# Side-chain replacements in a nanobody against a DUF6916 protein

The starting design was a 125-residue nanobody (VHH), modelled against a DUF6916 domain-containing protein from Nitrospirillum amazonense. All structures and outcomes here were computed rather than measured.

Target sequence: MLGELKAEHFLPLIDQDFTVTYPDYQETLKLYEIEHGKKSVAPGRFRDPFSLFFNGSDPERVLNQQIHPVTHPTLGTLEIFLVPLGRNENGTFYYQAVFS

Starting nanobody: DVQLVESGGGLVQPGGSLRLSCAASGRTLSNFPNGWFRQAPGKEREFVVAILTNGFTVDAVSLEGRFTISRDNAKNTVYLQINSLRPEDTAVYYCASQRPAPGGFTLSPSSFDYWGQGTLVTVSS

A model of the two together, with the target as the first chain:
């Protein structure tokens, strides 16, 4: 379950490629940053939140804000909710995955 | 049955601003990615800006953020705000709509299945 993953599971994977695959489309996402979220003042939250940040490789496509099948050789396929945040100077897009 | 109708084009002075409209029928625009393209005389049609179903916007890297897209769901209309107009912005501006694809949105003109007739923007020199 994605709820059991911690930032430490991704630390050794910084600068490595993850793959998102659809029938006629494949995007390569490079993990470039892990950010620990601020502690929430909302009651009941227990797990420390963190975010993963990915650079895409295709300047002609942006992944939708949705759950995507994201694959890495070490972790297998994970169902990760990705949020497009913006566009890099080279035209590729960058994304956030929030783990709360 | 899908129709996209652009309006709001015209003659404008450099440094001015203009807002184009794209009214749709036969398709609820909030359920589809929508974009603006333009074609200057003697040039190929080029991507300007798009808005995805979730509101995320995509700008052409070369246009320096002078073009802003927005959507009014109640009127089923998409807008293009053009600021700091330059003579090289003279073109026919086209509204287009894209069928959602699994996974992502594509900027290529070939990925848009419906197009408006275009509206001419002329920036005087």
């Amino acid at each position: 379950m994605l709820g059991e993953l911690k930032a430490e599971h991704f630390l050794p994977l910084i600068d490595q490629d993850f793959t998102v695959t659809y029938p006629d489309y494949q995007e390569t996402l490079k993990l470039y940053e892990i950010e620990h979220g601020k502690k929430s003042v909302a009651p009941g939250r227990f797990r420390d939140p963190f975010s993963l940040f990915f650079n895409g490789s295709d300047p002609e496509r942006v992944l939708n804000q949705q759950i995507h099948p994201v694959t890495h050789p070490t972790l297998g396929t994970l169902e990760i909710f990705l949020v497009p945040l913006g566009r890099n100077e080279n035209g590729t897009f960058y994304y956030q995955a929030v783990f709360s | 049955d899908v129709q996209l109708v652009e309006s709001g084009g015209g003659l404008v002075q450099p440094g001015g601003s203009l807002r184009l409209s794209c009214a749709a029928s036969g398709r609820t625009l909030s359920n589809f990615p929508n974009g603006w393209f333009r074609q200057a005389p003697g040039k190929e049609r080029e991507f300007v800006v798009a808005i995805l179903t979730n509101g995320f916007t995509v700008d052409a890297v070369s246009l320096e953020g002078r073009f802003t897209i927005s959507r009014d769901n109640a009127k089923n209309t998409v807008y293009l705000q053009i600021n700091s107009l330059r003579p090289e912005d003279t073109a026919v501006y086209y509204c287009a709509s894209q069928r959602p694809a699994p996974g992502g949105f594509t900027l290529s003109p070939s990925s848009f299945d419906y197009w408006g007739q275009g509206t001419l923007v002329t920036v005087s020199s």

Numbering runs sequentially along each chain, without an antibody scheme. The binder's CDR3 lay along a target strand and its flanking loops, pairing backbones with Glu60, Val62 and Asn64. In CDR2, Phe56 covered the target's Pro84, Leu85, Gly86 and Phe93, while Asn54 hydrogen-bonded to target Gln65.

Each variant was built on, and compared with, the best design so far, called the template.

## 1. F105Y

The binder's Phe105 rested against target Val62 and shared a backbone hydrogen bond with it. With F105Y, the binder was predicted to hold the target less firmly. Tyr105 kept the bond but leaned on target Asn64 instead, and binder Pro102 lost contact with target Tyr22. The added hydroxyl probably suited the nonpolar valine poorly.

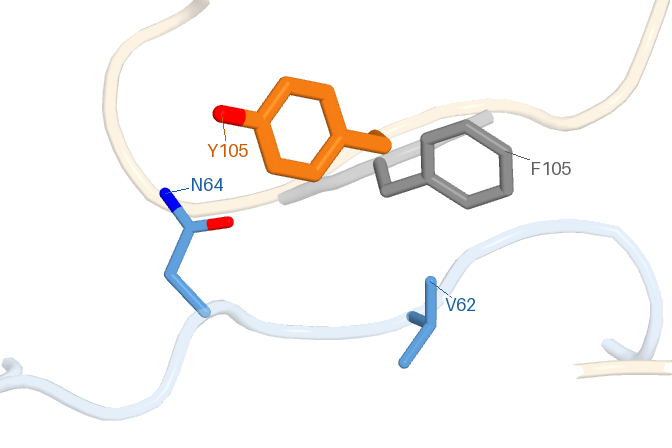
F105Y beside target Val62 and Asn64, with the old side chain gray, the new one orange and target residues blue. In every panel, a dashed line is a polar contact in that particular model; the text counts only contacts that most of the models share.

## 2. L107Y

Leu107 lay against target Glu60, their backbones hydrogen-bonded. The L107Y variant's predicted affinity was lower than the template's. Tyrosine still touched Glu60 and bonded to target Arg87 and the Pro59 backbone, but the original backbone pairing disappeared. The new bonds apparently did not make up for displacing leucine.

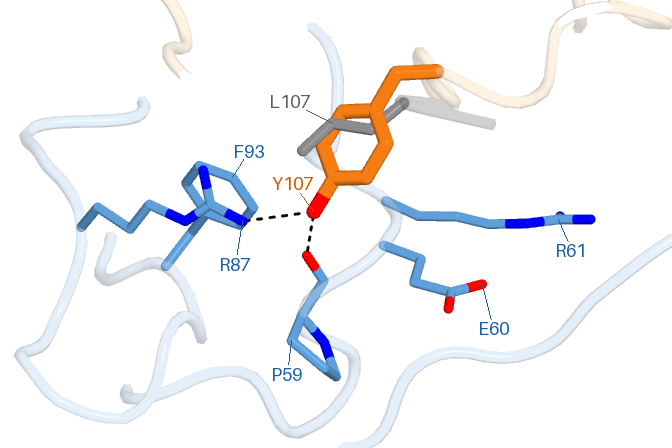
L107Y with target Pro59, Glu60, Arg61, Arg87 and Phe93.

## 3. S108K

Ser108 only grazed target Glu60. The computed verdict on S108K was essentially unchanged binding, and the template stayed. Lysine lay against Glu60 and formed a salt bridge. Such pairs often gain little at a surface, where water already satisfies both charges.

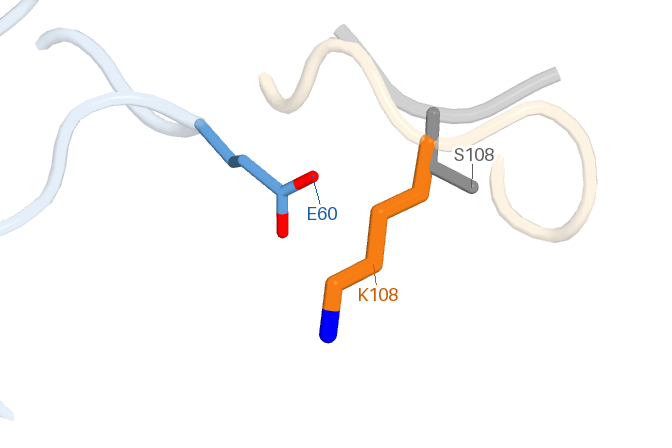
S108K beside target Glu60.

## 4. F105P and T106I

Phe105 paired with target Val62, while Thr106 touched and hydrogen-bonded to target Arg61. With both replacements, the modelled binder held the target far less firmly. Pro105 now met target Tyr25 and Arg61, Ile106 met Val62, and CDR3 lost its backbone bonds to Glu60, Val62 and Asn64. Proline has no backbone NH to donate and plausibly disrupted the pairing, though its effect was not isolated.

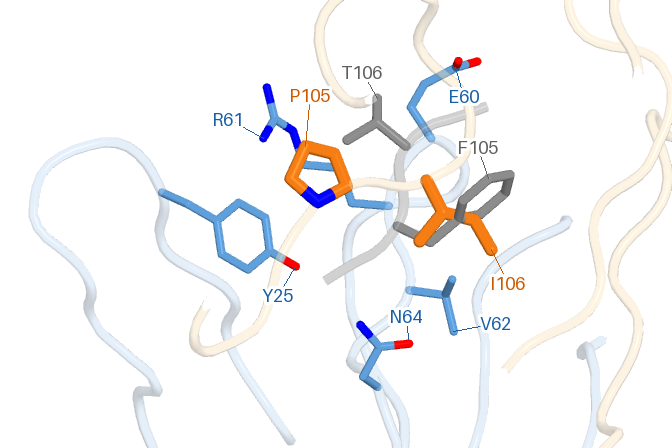
F105P and T106I with target Tyr25, Glu60, Arg61, Val62 and Asn64.

## 5. V58P and L107N

Val58 in CDR2 touched target Phe93, and Leu107 paired with target Glu60. This variant's affinity was predicted to fall below the template's. Pro58 kept Phe93 and added target Val62, Asn107 preserved the backbone bond, and binder Asp59 gained a salt bridge to target Arg87. These contacts did not explain the decline, and either replacement could have caused it.

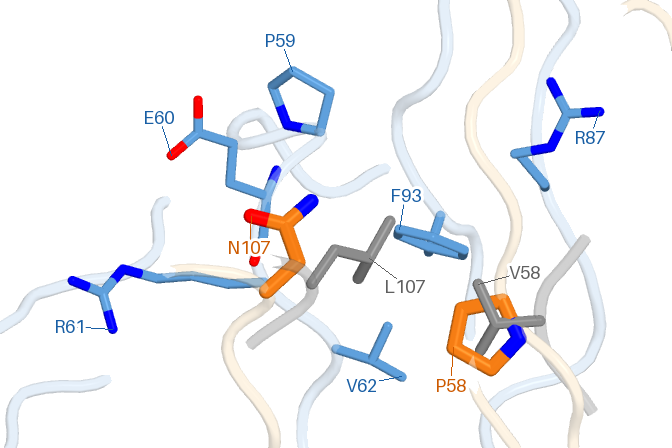
V58P and L107N with target Pro59, Glu60, Arg61, Val62, Arg87 and Phe93.

## 6. T106L and F112Y

Thr106 hydrogen-bonded to target Arg61, whereas Phe112 had no lasting contact with the target. The predicted verdict on this pair was sharply reduced binding. Leu106 touched Arg61 without the bond, and Tyr112 stayed clear. Losing a polar contact may have mattered, but so might a change in how residue 112 supported the loop.

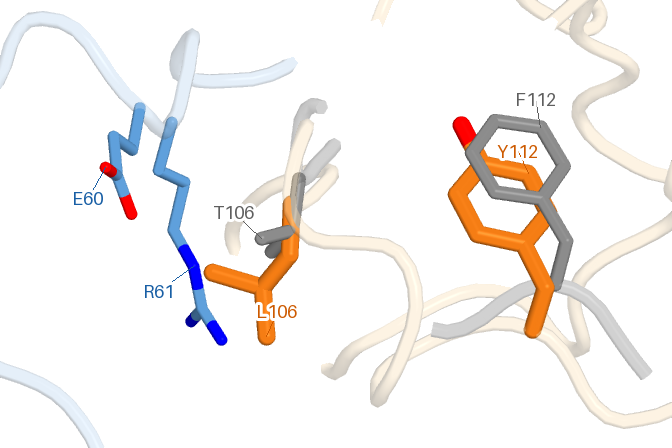
T106L and F112Y with target Glu60 and Arg61.

## 7. G104H

Gly104 lightly brushed the target's Val62, Leu63 and Asn64. With G104H, the binder was predicted to grip the target more firmly, and this variant became the template. Histidine reached target Tyr25, although binder Ala101 lost its backbone bond to Asn64. The ring probably filled space beside the tyrosine that glycine had left empty.

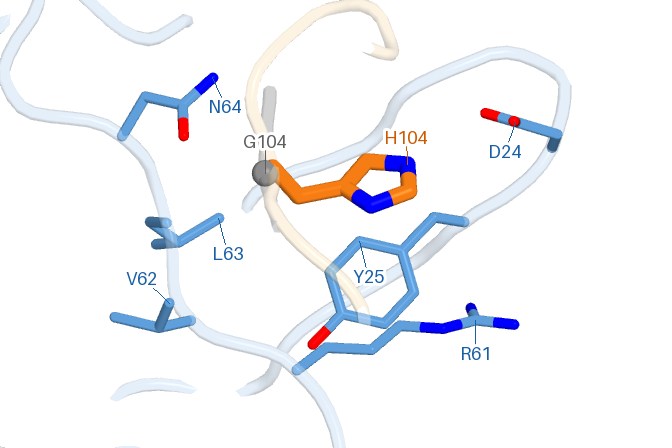
G104H with target Asp24, Tyr25, Arg61, Val62, Leu63 and Asn64.

## 8. A101H

Ala101 now made only glancing contact with target Asn64. The A101H variant's computed affinity roughly matched the template's, and it was not adopted. Histidine was equally peripheral, suggesting that its extra bulk found nothing to engage.

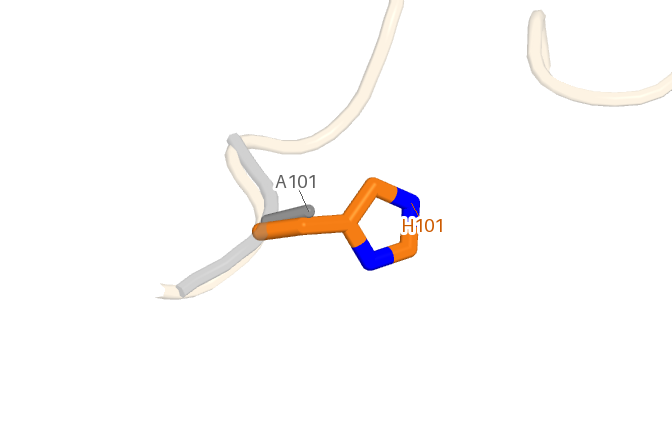
A101H, with no target residue near enough to be drawn.

## 9. P102L

Pro102 sat just within reach of target Tyr22. For P102L, the modelled verdict was about the same binding, so proline stayed. Leucine made fuller contact with Tyr22, a gain perhaps offset by giving up proline's rigidity.

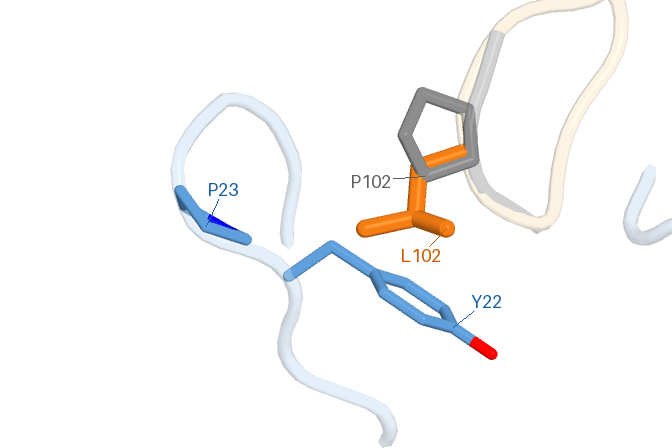
P102L beside target Tyr22 and Pro23.

## 10. L107P

Leu107 still held its backbone bond to target Glu60. With L107P, the binder's predicted hold was weaker. Proline touched Glu60 but lost the bond, as expected without an NH. That loss likely contributed, despite a new salt bridge between binder Asp59 and target Arg87.

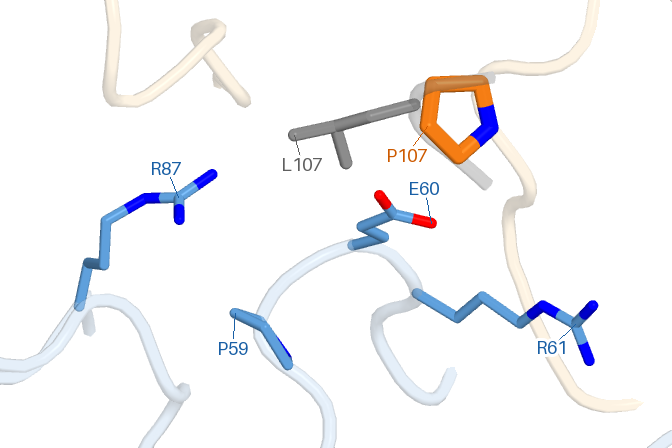
L107P with target Pro59, Glu60, Arg61 and Arg87.

## 11. V58L

Val58 sat against the ring of target Phe93. The V58L variant seemed, by prediction, to have lower affinity than the template. Leucine touched the same ring, so the contacts offered no explanation. Valine's compact shape may simply have fitted better.

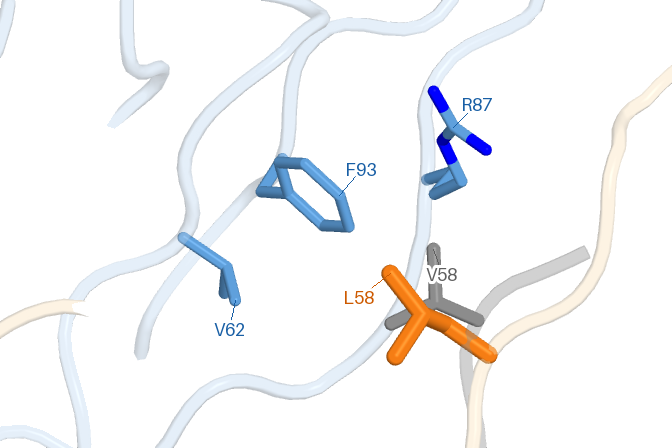
V58L with target Val62, Arg87 and Phe93.

## 12. D59Y and F105L

The binder's Asp59 made a backbone hydrogen bond to target Arg87, and Phe105 lay on target Val62. The computed verdict on these replacements was reduced binding. Both positions kept their contacts, and binder Val58 additionally touched Arg87. Removing a negative charge near arginine or covering Val62 with a smaller side chain could each have been costly.

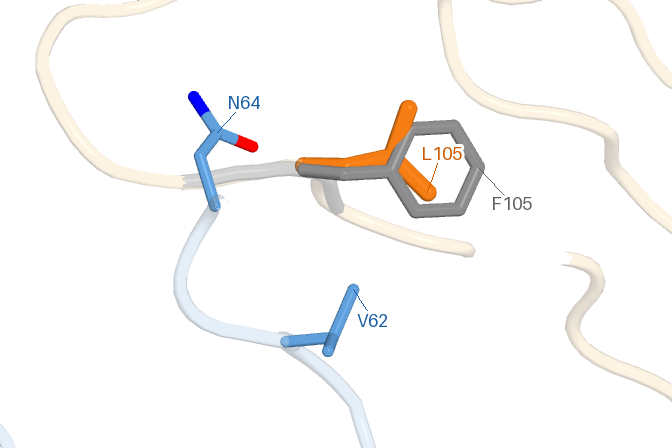
F105L beside target Val62 and Asn64.

## 13. T106W

In the current template, Thr106 rested on target Arg61 without its earlier hydrogen bond. With T106W, the modelled binder held the target more firmly, and the replacement joined G104H in the template. Tryptophan contacted both Arg61 and Glu60 and hydrogen-bonded to the latter. Indole likely suited this charged pair because it offers a broad face for arginine and an NH for an acceptor.

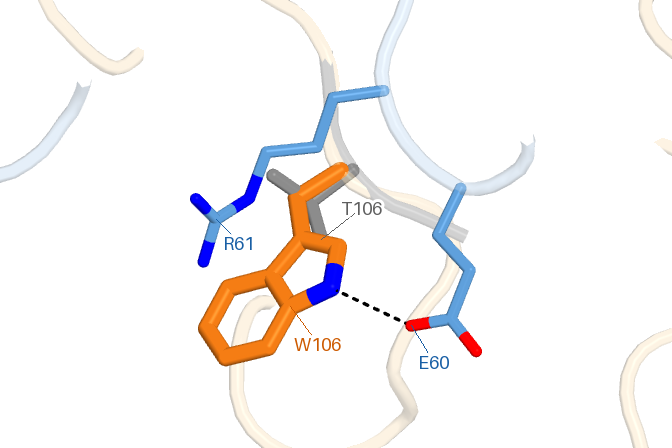
T106W beside target Glu60 and Arg61.

## 14. F32L and F105L

Phe32 in CDR1 made no consistent target contact, while Phe105 lay on target Val62. This variant's predicted affinity was far below the template's. Leu105 kept its contacts, Leu32 made none, and binder Leu52 reached Val62, but Trp106 lost its bond to target Glu60. Shrinking two aromatic residues may have loosened the loops. Both variants containing F105L declined, though neither tested it alone.

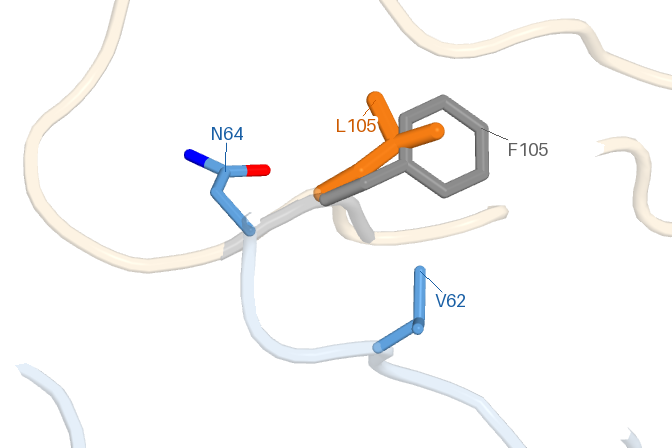
F105L with target Val62 and Asn64.

## 15. V58W

Val58 again supplied a contact with target Phe93. The predicted verdict on V58W was greatly reduced binding. Tryptophan touched Phe93 and Val62, but binder Phe56 lost target Pro84, and Trp106 lost its bond to target Glu60. The large ring probably crowded its neighbours, consistent with the smaller setback from leucine.

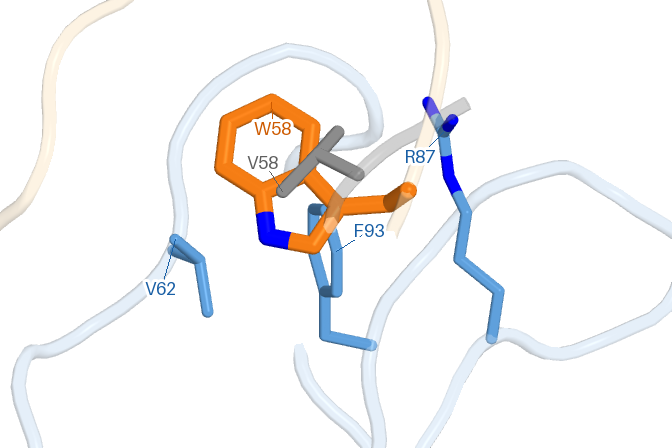
V58W with target Val62, Arg87 and Phe93.

## 16. A101S and G103I

Ala101 skimmed target Asn64, and Gly103 paired with that residue's backbone. With A101S and G103I, the binder was predicted to hold the target more firmly, and both entered the template. Ile103 kept the pairing and reached target Tyr22. Ser101, Pro102 and His104 gained backbone hydrogen bonds to Asn64, and Pro102 another to target Gln66, while His104 lost contact with target Leu63. The loop apparently settled more closely, but the credit could not be divided between the replacements.

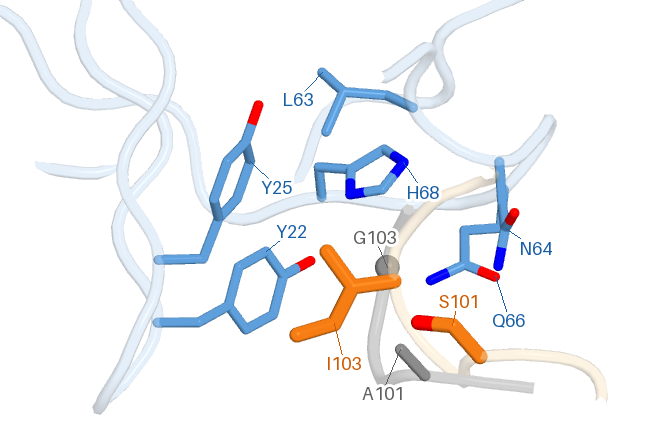
A101S and G103I with target Tyr22, Tyr25, Leu63, Asn64, Gln66 and His68.

## 17. L107K

Leu107 remained against target Glu60, backbone bond intact. The L107K variant's computed affinity was much lower than the template's. Lysine formed a salt bridge with Glu60, but the backbone bond vanished and the binder shifted. Its Phe56 lost target Val62 and Pro84, and its Asp59 lost the bond to target Arg87. A few contacts appeared elsewhere, yet the charge pair seemingly came at the expense of the wider fit.

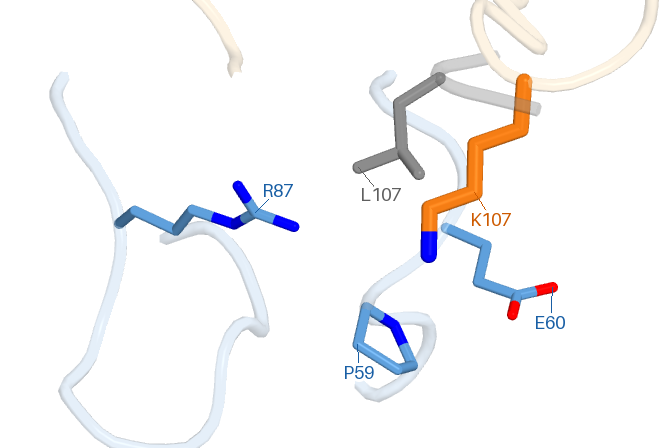
L107K with target Pro59, Glu60 and Arg87.

## What this target wants from a binder

The best design was variant 16, carrying A101S, G103I, G104H and T106W. Its interface was modelled with confidence, and its predicted binding was far better than the starting design's.

Final nanobody: DVQLVESGGGLVQPGGSLRLSCAASGRTLSNFPNGWFRQAPGKEREFVVAILTNGFTVDAVSLEGRFTISRDNAKNTVYLQINSLRPEDTAVYYCASQRPSPIHFWLSPSSFDYWGQGTLVTVSS

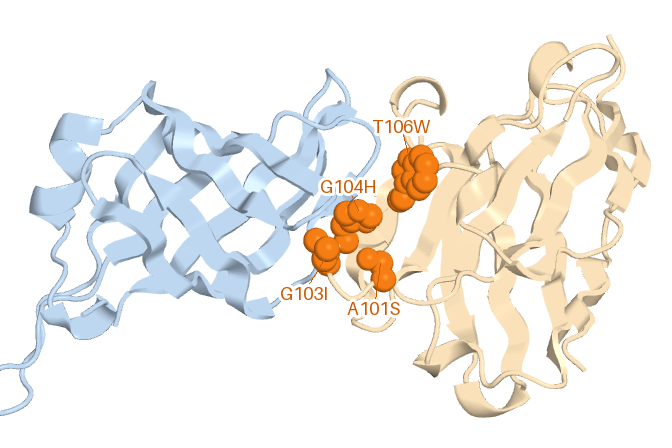
The final complex, with the target pale blue, the binder pale orange and side chains that differ from the start as orange spheres.

The predictions favored a CDR3 whose backbone paired with the target's Glu60, Val62 and Asn64 through binder positions 107, 105 and 103. Along that stretch, they favored a ring at 104 against target Tyr25, phenylalanine at 105 on Val62, tryptophan at 106 across Glu60 and Arg61, and leucine at 107. Serine at 101 and a nonpolar isoleucine at 103, facing target Tyr22, helped as a pair.

In CDR2, the best models kept Phe56 over the target's Pro84 to Gly86 and Phe93, with a compact valine at 58. The bonds from Asn54 to target Gln65 and from Asp59 to target Arg87 also persisted.

The predictions argued against extra bulk at 58, proline in the paired backbone, and every tested departure from Phe105 or Leu107, although some were tested only in pairs. Lysines that formed salt bridges with target Glu60 brought no predicted gain.